# Interface substitutions in a minibinder against an archaeal Mrr domain protein

The target is the restriction endonuclease type IV Mrr domain-containing protein from Candidatus Bathyarchaeota archaeon.

Target sequence: MRKPLKELAARYFRRLGYTVETDVELGDSVGKTHKLDMVVKKGGEVRPVWIKDWKRTIGVNIIIGVDTEAEELGLGPPVVIGTRFSDRARSYANRRGITLLTPLDLEELL

Starting binder sequence: MVARFIRRFRRAIRRVGRLIRDVQRTGKRYSRRVYEELQRRLRYYLREFERIRRHMRLSRKELKELAELSREARELIKMLEVFIAELDQ

In silico complex, binder last:
Amino acid sequence: MRKPLKELAARYFRRLGYTVETDVELGDSVGKTHKLDMVVKKGGEVRPVWIKDWKRTIGVNIIIGVDTEAEELGLGPPVVIGTRFSDRARSYANRRGITLLTPLDLEELL
Amino acid sequence: MVARFIRRFRRAIRRVGRLIRDVQRTGKRYSRRVYEELQRRLRYYLREFERIRRHMRLSRKELKELAELSREARELIKMLEVFIAELDQ
Repeated sequence: MRKPLKELAARYFRRLGYTVETDVELGDSVGKTHKLDMVVKKGGEVRPVWIKDWKRTIGVNIIIGVDTEAEELGLGPPVVIGTRFSDRARSYANRRGITLLTPLDLEELL
Repeated sequence: MVARFIRRFRRAIRRVGRLIRDVQRTGKRYSRRVYEELQRRLRYYLREFERIRRHMRLSRKELKELAELSREARELIKMLEVFIAELDQ
């Protein structure tokens, strides 16, 4: 019944003019392989997207983790999609230019 | 010797990790200077790893271990930034 969050996110970014790649594997400078839910590209900008499809509030430690992984990959500021974010997570993301989106955010841009 | 460097780096990470856990569990606050000193200490090891990687041949095991330590150190530095930002509120 529920559309996978990944499909909803892909539609959202495509409507904004992004090229969307899903289930992407990328190597970093030390040869470690990273798996990403999605990568979105527009105007030379490449942003990694993580989808946290769970009911619990997403804390700052999760945001720090994806921020660090994006750095290792040399990619633009990450996007994290999830149901709820803690105040600390939102504050950190705002300072770092990290985009936090909820399913409602994805649907509002029809 | 890379082994000694790895042991020192790991020790620094464990010490900073313990402080962060204490702050999170007890709400204890330290001065901005304390947090910044811990960041400088971790950044020292990150710079030294960069230098070692450029000038020495590292085994696959050594490179993997140092890369993991570097990721941990960067995450600790970011958590310390969270604590510093909260002091400004």

All structures and binding outcomes here are computational predictions, and none has been measured.

## The binder's third helix

The first candidate changes binder Ser70 to Ala and Ala85 to Tyr. Against the starting design, it is predicted to bind better. Position 70 makes no lasting target contact in either form. Ala85 only grazes target Arg95, whereas the larger tyrosine rests against it, a plausible source of the gain, although binder Lys78 loses its salt bridge to target Asp67. Both substitutions are carried into the current lead.

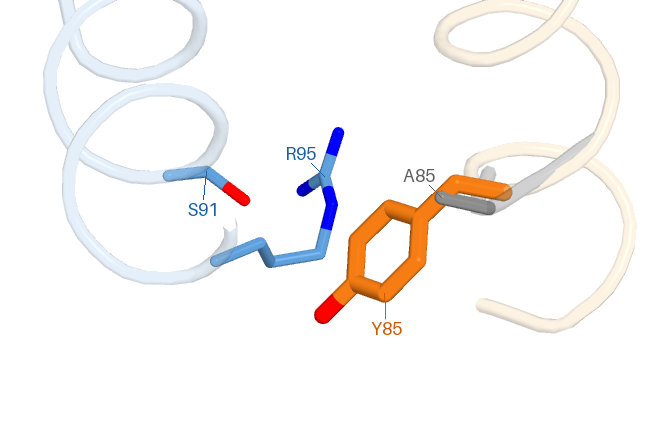
Ala85 to Tyr beside target Ser91 and Arg95, with the old side chain gray, the new one orange and target residues blue. In every panel, a dashed line is a polar contact in that particular model; some don't hold up in repeat predictions, and the text doesn't count them.

The predicted effect of Arg71 to Ser, Glu75 to Lys and Tyr85 to Arg on binding is strongly negative. No reliable placement emerges for this binder. Serine cannot keep Arg71's salt bridges to target Glu69 and Glu72, and Arg85 would bring a like charge toward target Arg95, but the substitutions cannot be judged separately here.

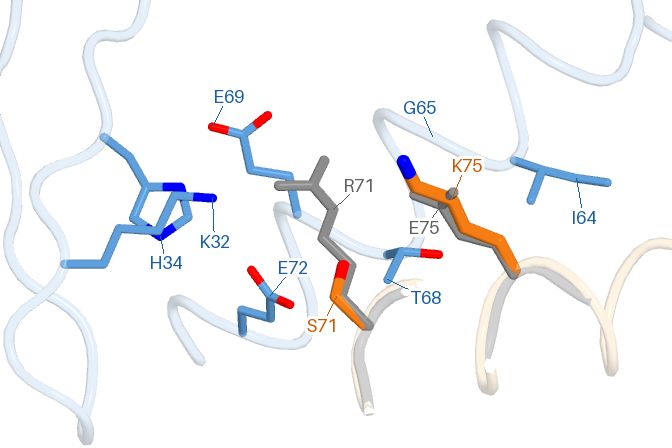
Arg71 to Ser and Glu75 to Lys, overlaid on the earlier pose, near target Ile64, Thr68, Glu69 and Glu72.

What Tyr85 to Glu does alone is sharply reduce predicted binding. Although glutamate might be expected to pair with target Arg95, the binder's position becomes uncertain. The tyrosine's broad ring may suit this arginine better than an opposite charge does.

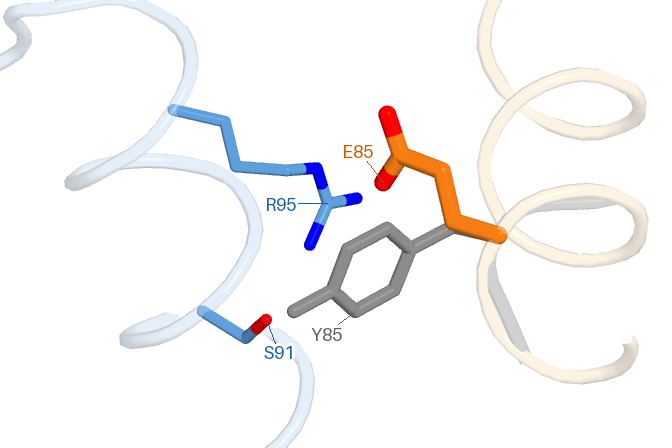
Tyr85 to Glu, overlaid on the earlier pose, near target Ser91 and Arg95.

Relative to the current lead, Glu75 to Lys alone gives far better predicted binding and is retained. Both side chains lie against target Ile64 and Thr68. Elsewhere, binder Arg74 gains packing with target Glu72, while binder Arg71 loses its bridge to target Glu69. This target helix is rich in acidic residues, so exchanging a negative charge for a positive one probably improves the electrostatic match.

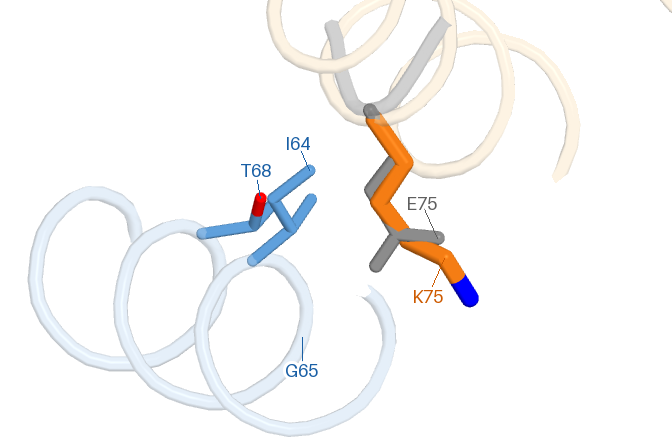
Glu75 to Lys beside target Ile64, Gly65 and Thr68.

## Around target Val30, Lys32 and Glu72

The modelled effect of Arg53 to Leu, Arg71 to Thr and Arg74 to Lys on binding is strongly negative. In the current lead, Arg53 reaches from the second helix to target Ser29 and Val30, while Arg71 and Arg74 both pair with target Glu72. The candidate docks differently, and none of the replacements maintains a target contact.

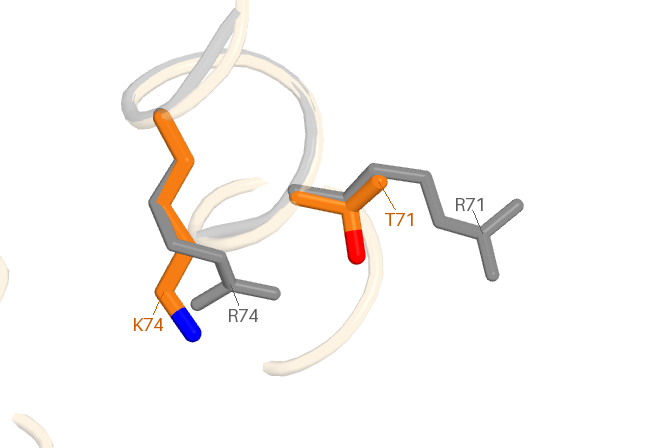
Arg71 to Thr and Arg74 to Lys, with the old binder overlaid on the new pose and no target residue close enough to draw.

What Glu68 to Asp does, essentially, is leave predicted binding as it was, and it is not adopted. The glutamate, on the binder's third helix, has no stable partner, and the shorter aspartate only brushes target Lys32.

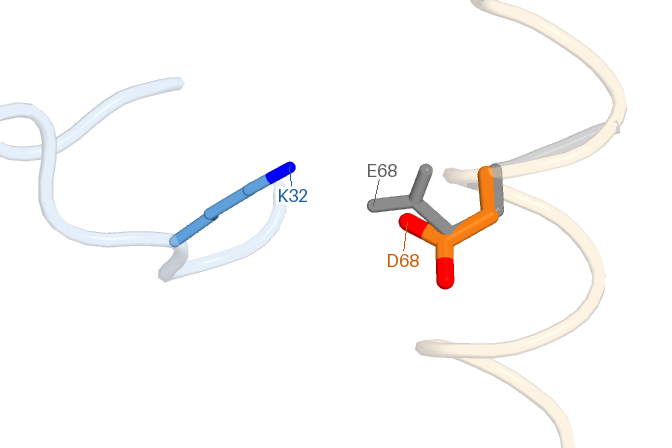
Glu68 to Asp beside target Lys32.

Compared with the current lead, Arg33 to Ala with Arg71 to Thr is predicted to bind far worse. Position 33, on the second helix, engages the target in neither form. Thr71 still touches target Glu72, but a hydrogen bond replaces the salt bridge and the contact with target Lys32 disappears. The lost charge pairing may matter, as may an indirect effect of Ala33.

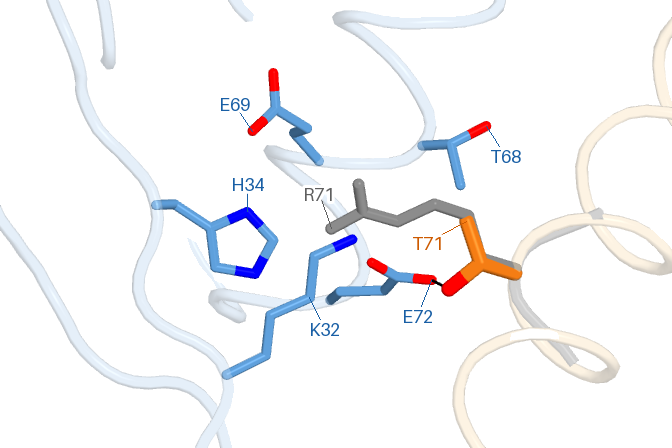
Arg71 to Thr among target Lys32, His34, Thr68, Glu69 and Glu72.

The computed effect of Arg53 to Leu alone on binding is strongly negative. Arginine hydrogen-bonds to the backbone of target Ser29 and lies against target Val30. A leucine side chain cannot donate that bond and scarcely reaches the valine, which probably loosens the hold on this loop. New packing between binder Lys78 and target Thr68 does not compensate.

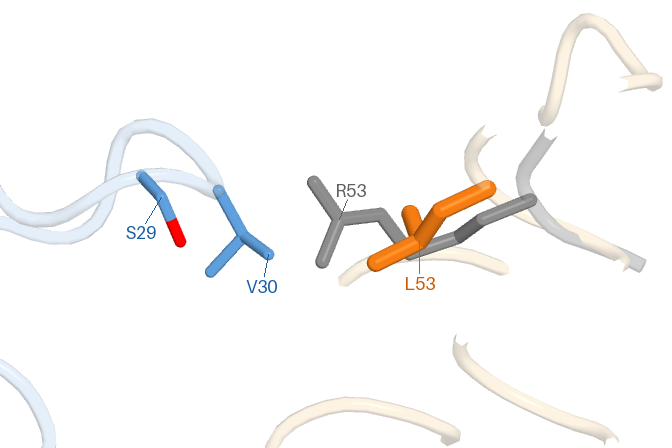
Arg53 to Leu beside target Ser29 and Val30.

## Along the helical face

What Ala67 to Val, Glu68 to Asp and Tyr85 to Asn do together is greatly reduce predicted binding. The resulting complex is too uncertain for its contacts to be read. Valine may crowd the spot where Ala67 meets target Val30, and asparagine lacks the ring that rests on target Arg95.

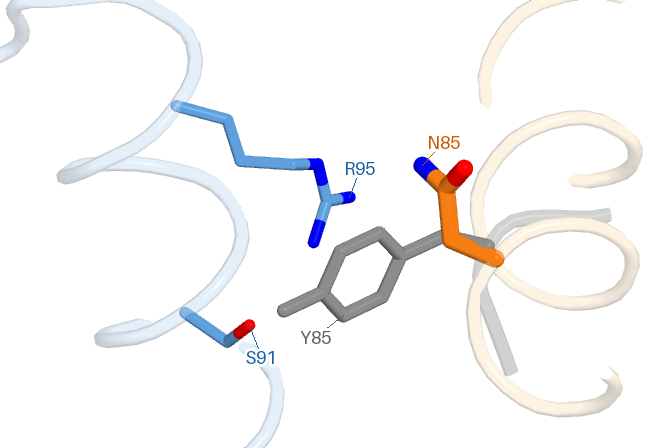
Tyr85 to Asn beside target Ser91 and Arg95.

Against the current lead, Met79 to Leu, Tyr85 to Glu and Glu86 to Asp give far worse predicted binding. Met79 normally contacts the hydrophobic target residues Val60 and Ile64, and Glu86 pairs with target Arg88, but this candidate finds no dependable arrangement. Because Glu85 is already damaging alone, little can be inferred about the two conservative substitutions.

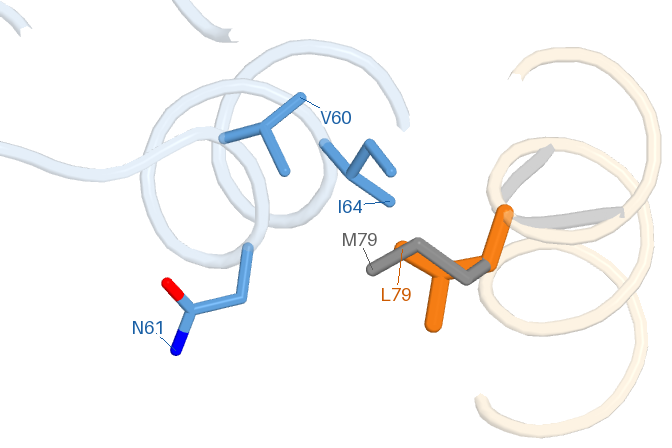
Met79 to Leu, overlaid on the earlier pose, near target Val60, Asn61 and Ile64.

The expected effect of Glu68 to Asp with Arg74 to Gln on binding is strongly negative. Again the binding mode is unresolved. Since Asp68 alone is neutral, suspicion falls on the uncharged glutamine, which cannot reproduce Arg74's salt bridge to target Glu72.

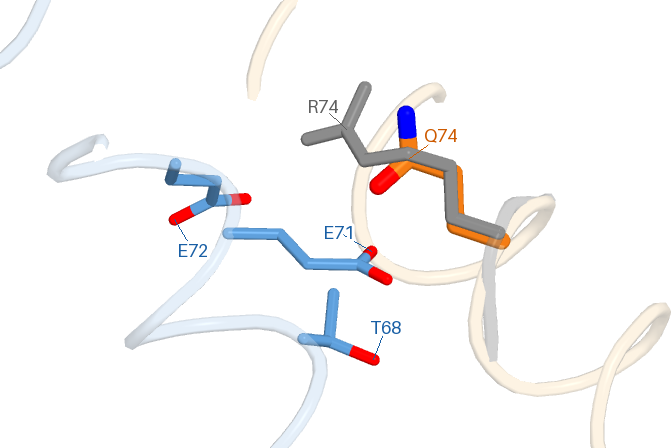
Arg74 to Gln beside target Thr68, Glu71 and Glu72.

What Arg74 to Lys does by itself is greatly weaken predicted binding. Lysine settles against target Thr68 and gives up both the packing and the salt bridge with target Glu72. Positive charge alone thus seems insufficient, and the position probably depends on arginine's reach and its broad guanidinium group.

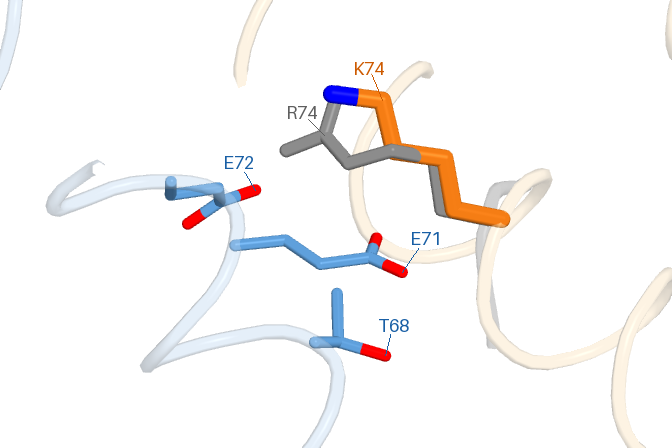
Arg74 to Lys beside target Thr68, Glu71 and Glu72.

Set against the current lead, Asp22 to Tyr, Glu68 to Asp and Arg71 to Thr give better predicted binding, and all are carried forward. Asp68 now forms a salt bridge with target Lys32, while Thr71 touches and hydrogen-bonds to target Glu72. Removing Arg71's positive charge from beside that lysine may free it to pair with the aspartate. This would explain why neither substitution helps in earlier candidates lacking the other. Position 22, on the first helix, has no persistent target contact, but a contribution from Tyr22 cannot be excluded.

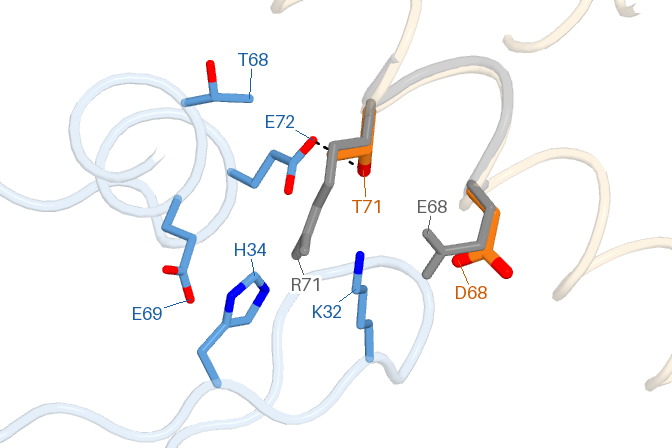
Arg71 to Thr and Glu68 to Asp among target Lys32, His34, Thr68, Glu69 and Glu72.

## The ends of the interface and the binder's first helix

The predicted effect of Arg53 to Leu, Val82 to Glu and Glu86 to Asp on binding is strongly negative. The binder shifts, and Leu53 has no hold on the target loop. Position 82 leaves target Tyr92 for target Val60 and Arg88, taking over the salt bridge formerly made by Glu86, while Asp86 only skims target Gly59 and Val60. Leu53 is harmful alone, so the cost of the other substitutions is unclear.

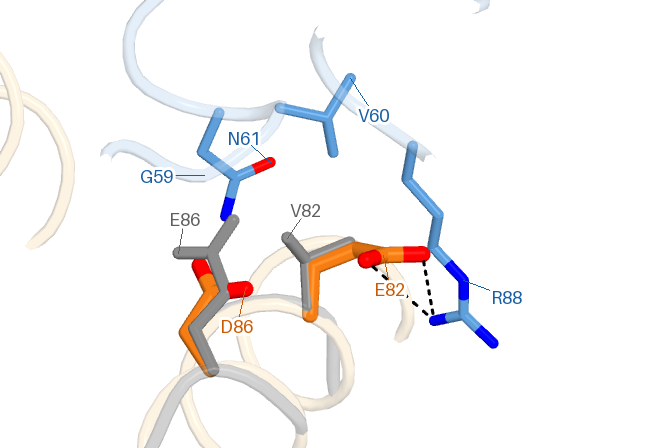
Val82 to Glu and Glu86 to Asp, with the old binder overlaid on the new pose, near target Gly59, Val60 and Arg88.

What Arg8 to Asp, Arg11 to Ala and Ser31 to Pro do is leave modelled binding about where it was, and they are not kept. These binder positions, in the first helix and the following loop, make no sustained target contact before or after, which may explain their tolerance.

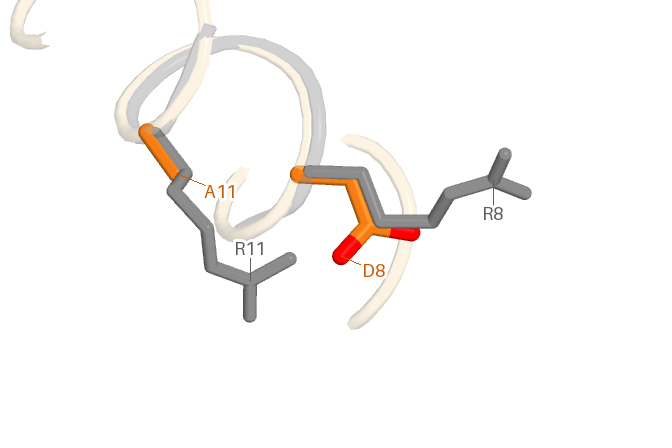
Arg8 to Asp and Arg11 to Ala, with no target residue close enough to draw.

## From target Ile64 to Arg88 and Arg95

Relative to the current lead, Lys75 to Tyr with Lys78 to Phe is predicted to bind far worse. Both lysines lie against target Ile64. Lys78 also contacts target Asp67 and Tyr92, hydrogen-bonds to target Thr68 and pairs with target Glu71. The aromatic candidate cannot be placed reliably, perhaps because rigid, uncharged rings fit poorly where a flexible chain with a charged tip serves both nonpolar and acidic neighbours.

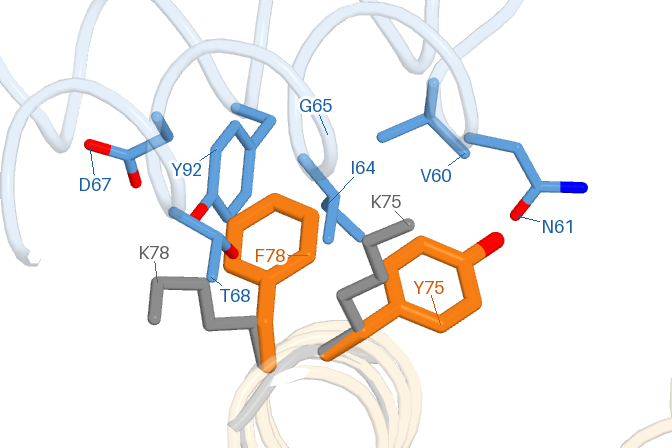
Lys78 to Phe and Lys75 to Tyr, overlaid on the earlier pose, near target Ile64, Asp67, Thr68 and Tyr92.

The computed effect of reverting Tyr85 to Ala on binding is negative. Alanine still contacts target Arg95, though it offers less surface. Binder Lys78 now sits near the like charge of target Arg96, and binder Asp68 loses its bridge to target Lys32. This isolated reversal supports a contribution from the tyrosine itself.

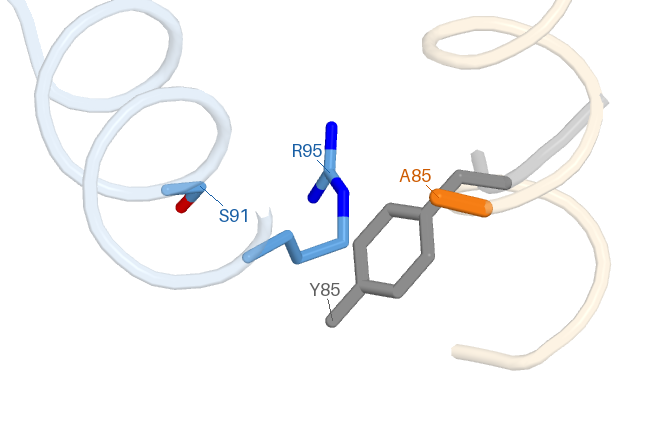
Tyr85 to Ala beside target Ser91 and Arg95.

What Glu86 to Pro does is sharply reduce predicted binding. The salt bridge to target Arg88 is lost. Instead, binder residues 85 and 86 make backbone hydrogen bonds with target Arg95, and binder Leu87 meets target Arg88 and Ser91. Meanwhile, binder Lys75 and Met79 part from target Ile64, and binder Lys78 from target Tyr92. Proline probably distorts the end of the helix, gaining peripheral contacts at the expense of central ones.

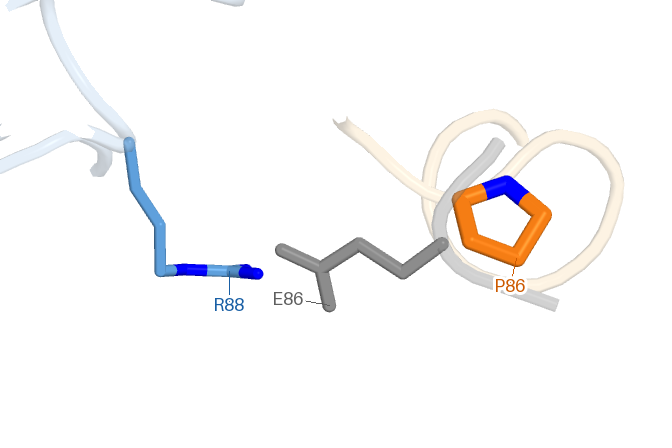
Glu86 to Pro beside target Arg88.

## The interface as a whole

The best design carries Asp22 to Tyr, Glu68 to Asp, Ser70 to Ala, Arg71 to Thr, Glu75 to Lys and Ala85 to Tyr. Its interface is modelled with confidence, and it is predicted to bind far better than the starting design.

Final binder sequence: MVARFIRRFRRAIRRVGRLIRYVQRTGKRYSRRVYEELQRRLRYYLREFERIRRHMRLSRKELKELADLATEARKLIKMLEVFIYELDQ

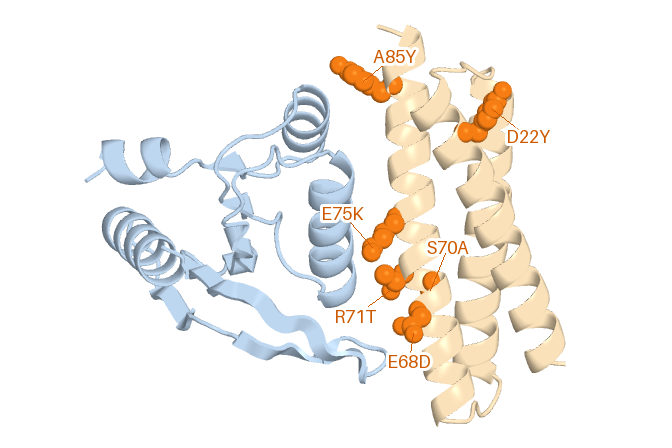
The whole final complex, with the target pale blue, the binder pale orange and side chains that differ from the start as orange spheres.

The predictions favor a third helix that presents long, positive side chains to the target's acidic helix: Arg74 toward target Glu72, Lys75 over target Ile64 and Thr68, and Lys78 toward target Glu71. Binder Ala67, Met79 and Val82 supply nonpolar packing, although none is varied alone. At one end, the models favor Arg53 against the target loop at Ser29 and Val30, and Asp68 facing target Lys32 when accompanied by Thr71 and Tyr22. At the other, they favor tyrosine at 85 against target Arg95 and glutamate at 86 opposite target Arg88.

The binder substitutions they disfavor are leucine at 53, lysine and probably glutamine at 74, glutamate at 75 or 85, alanine at 85, aromatic rings at 75 and 78 together, and proline at 86. Removing Arg71 without introducing Asp68 also fares poorly in every combination modelled.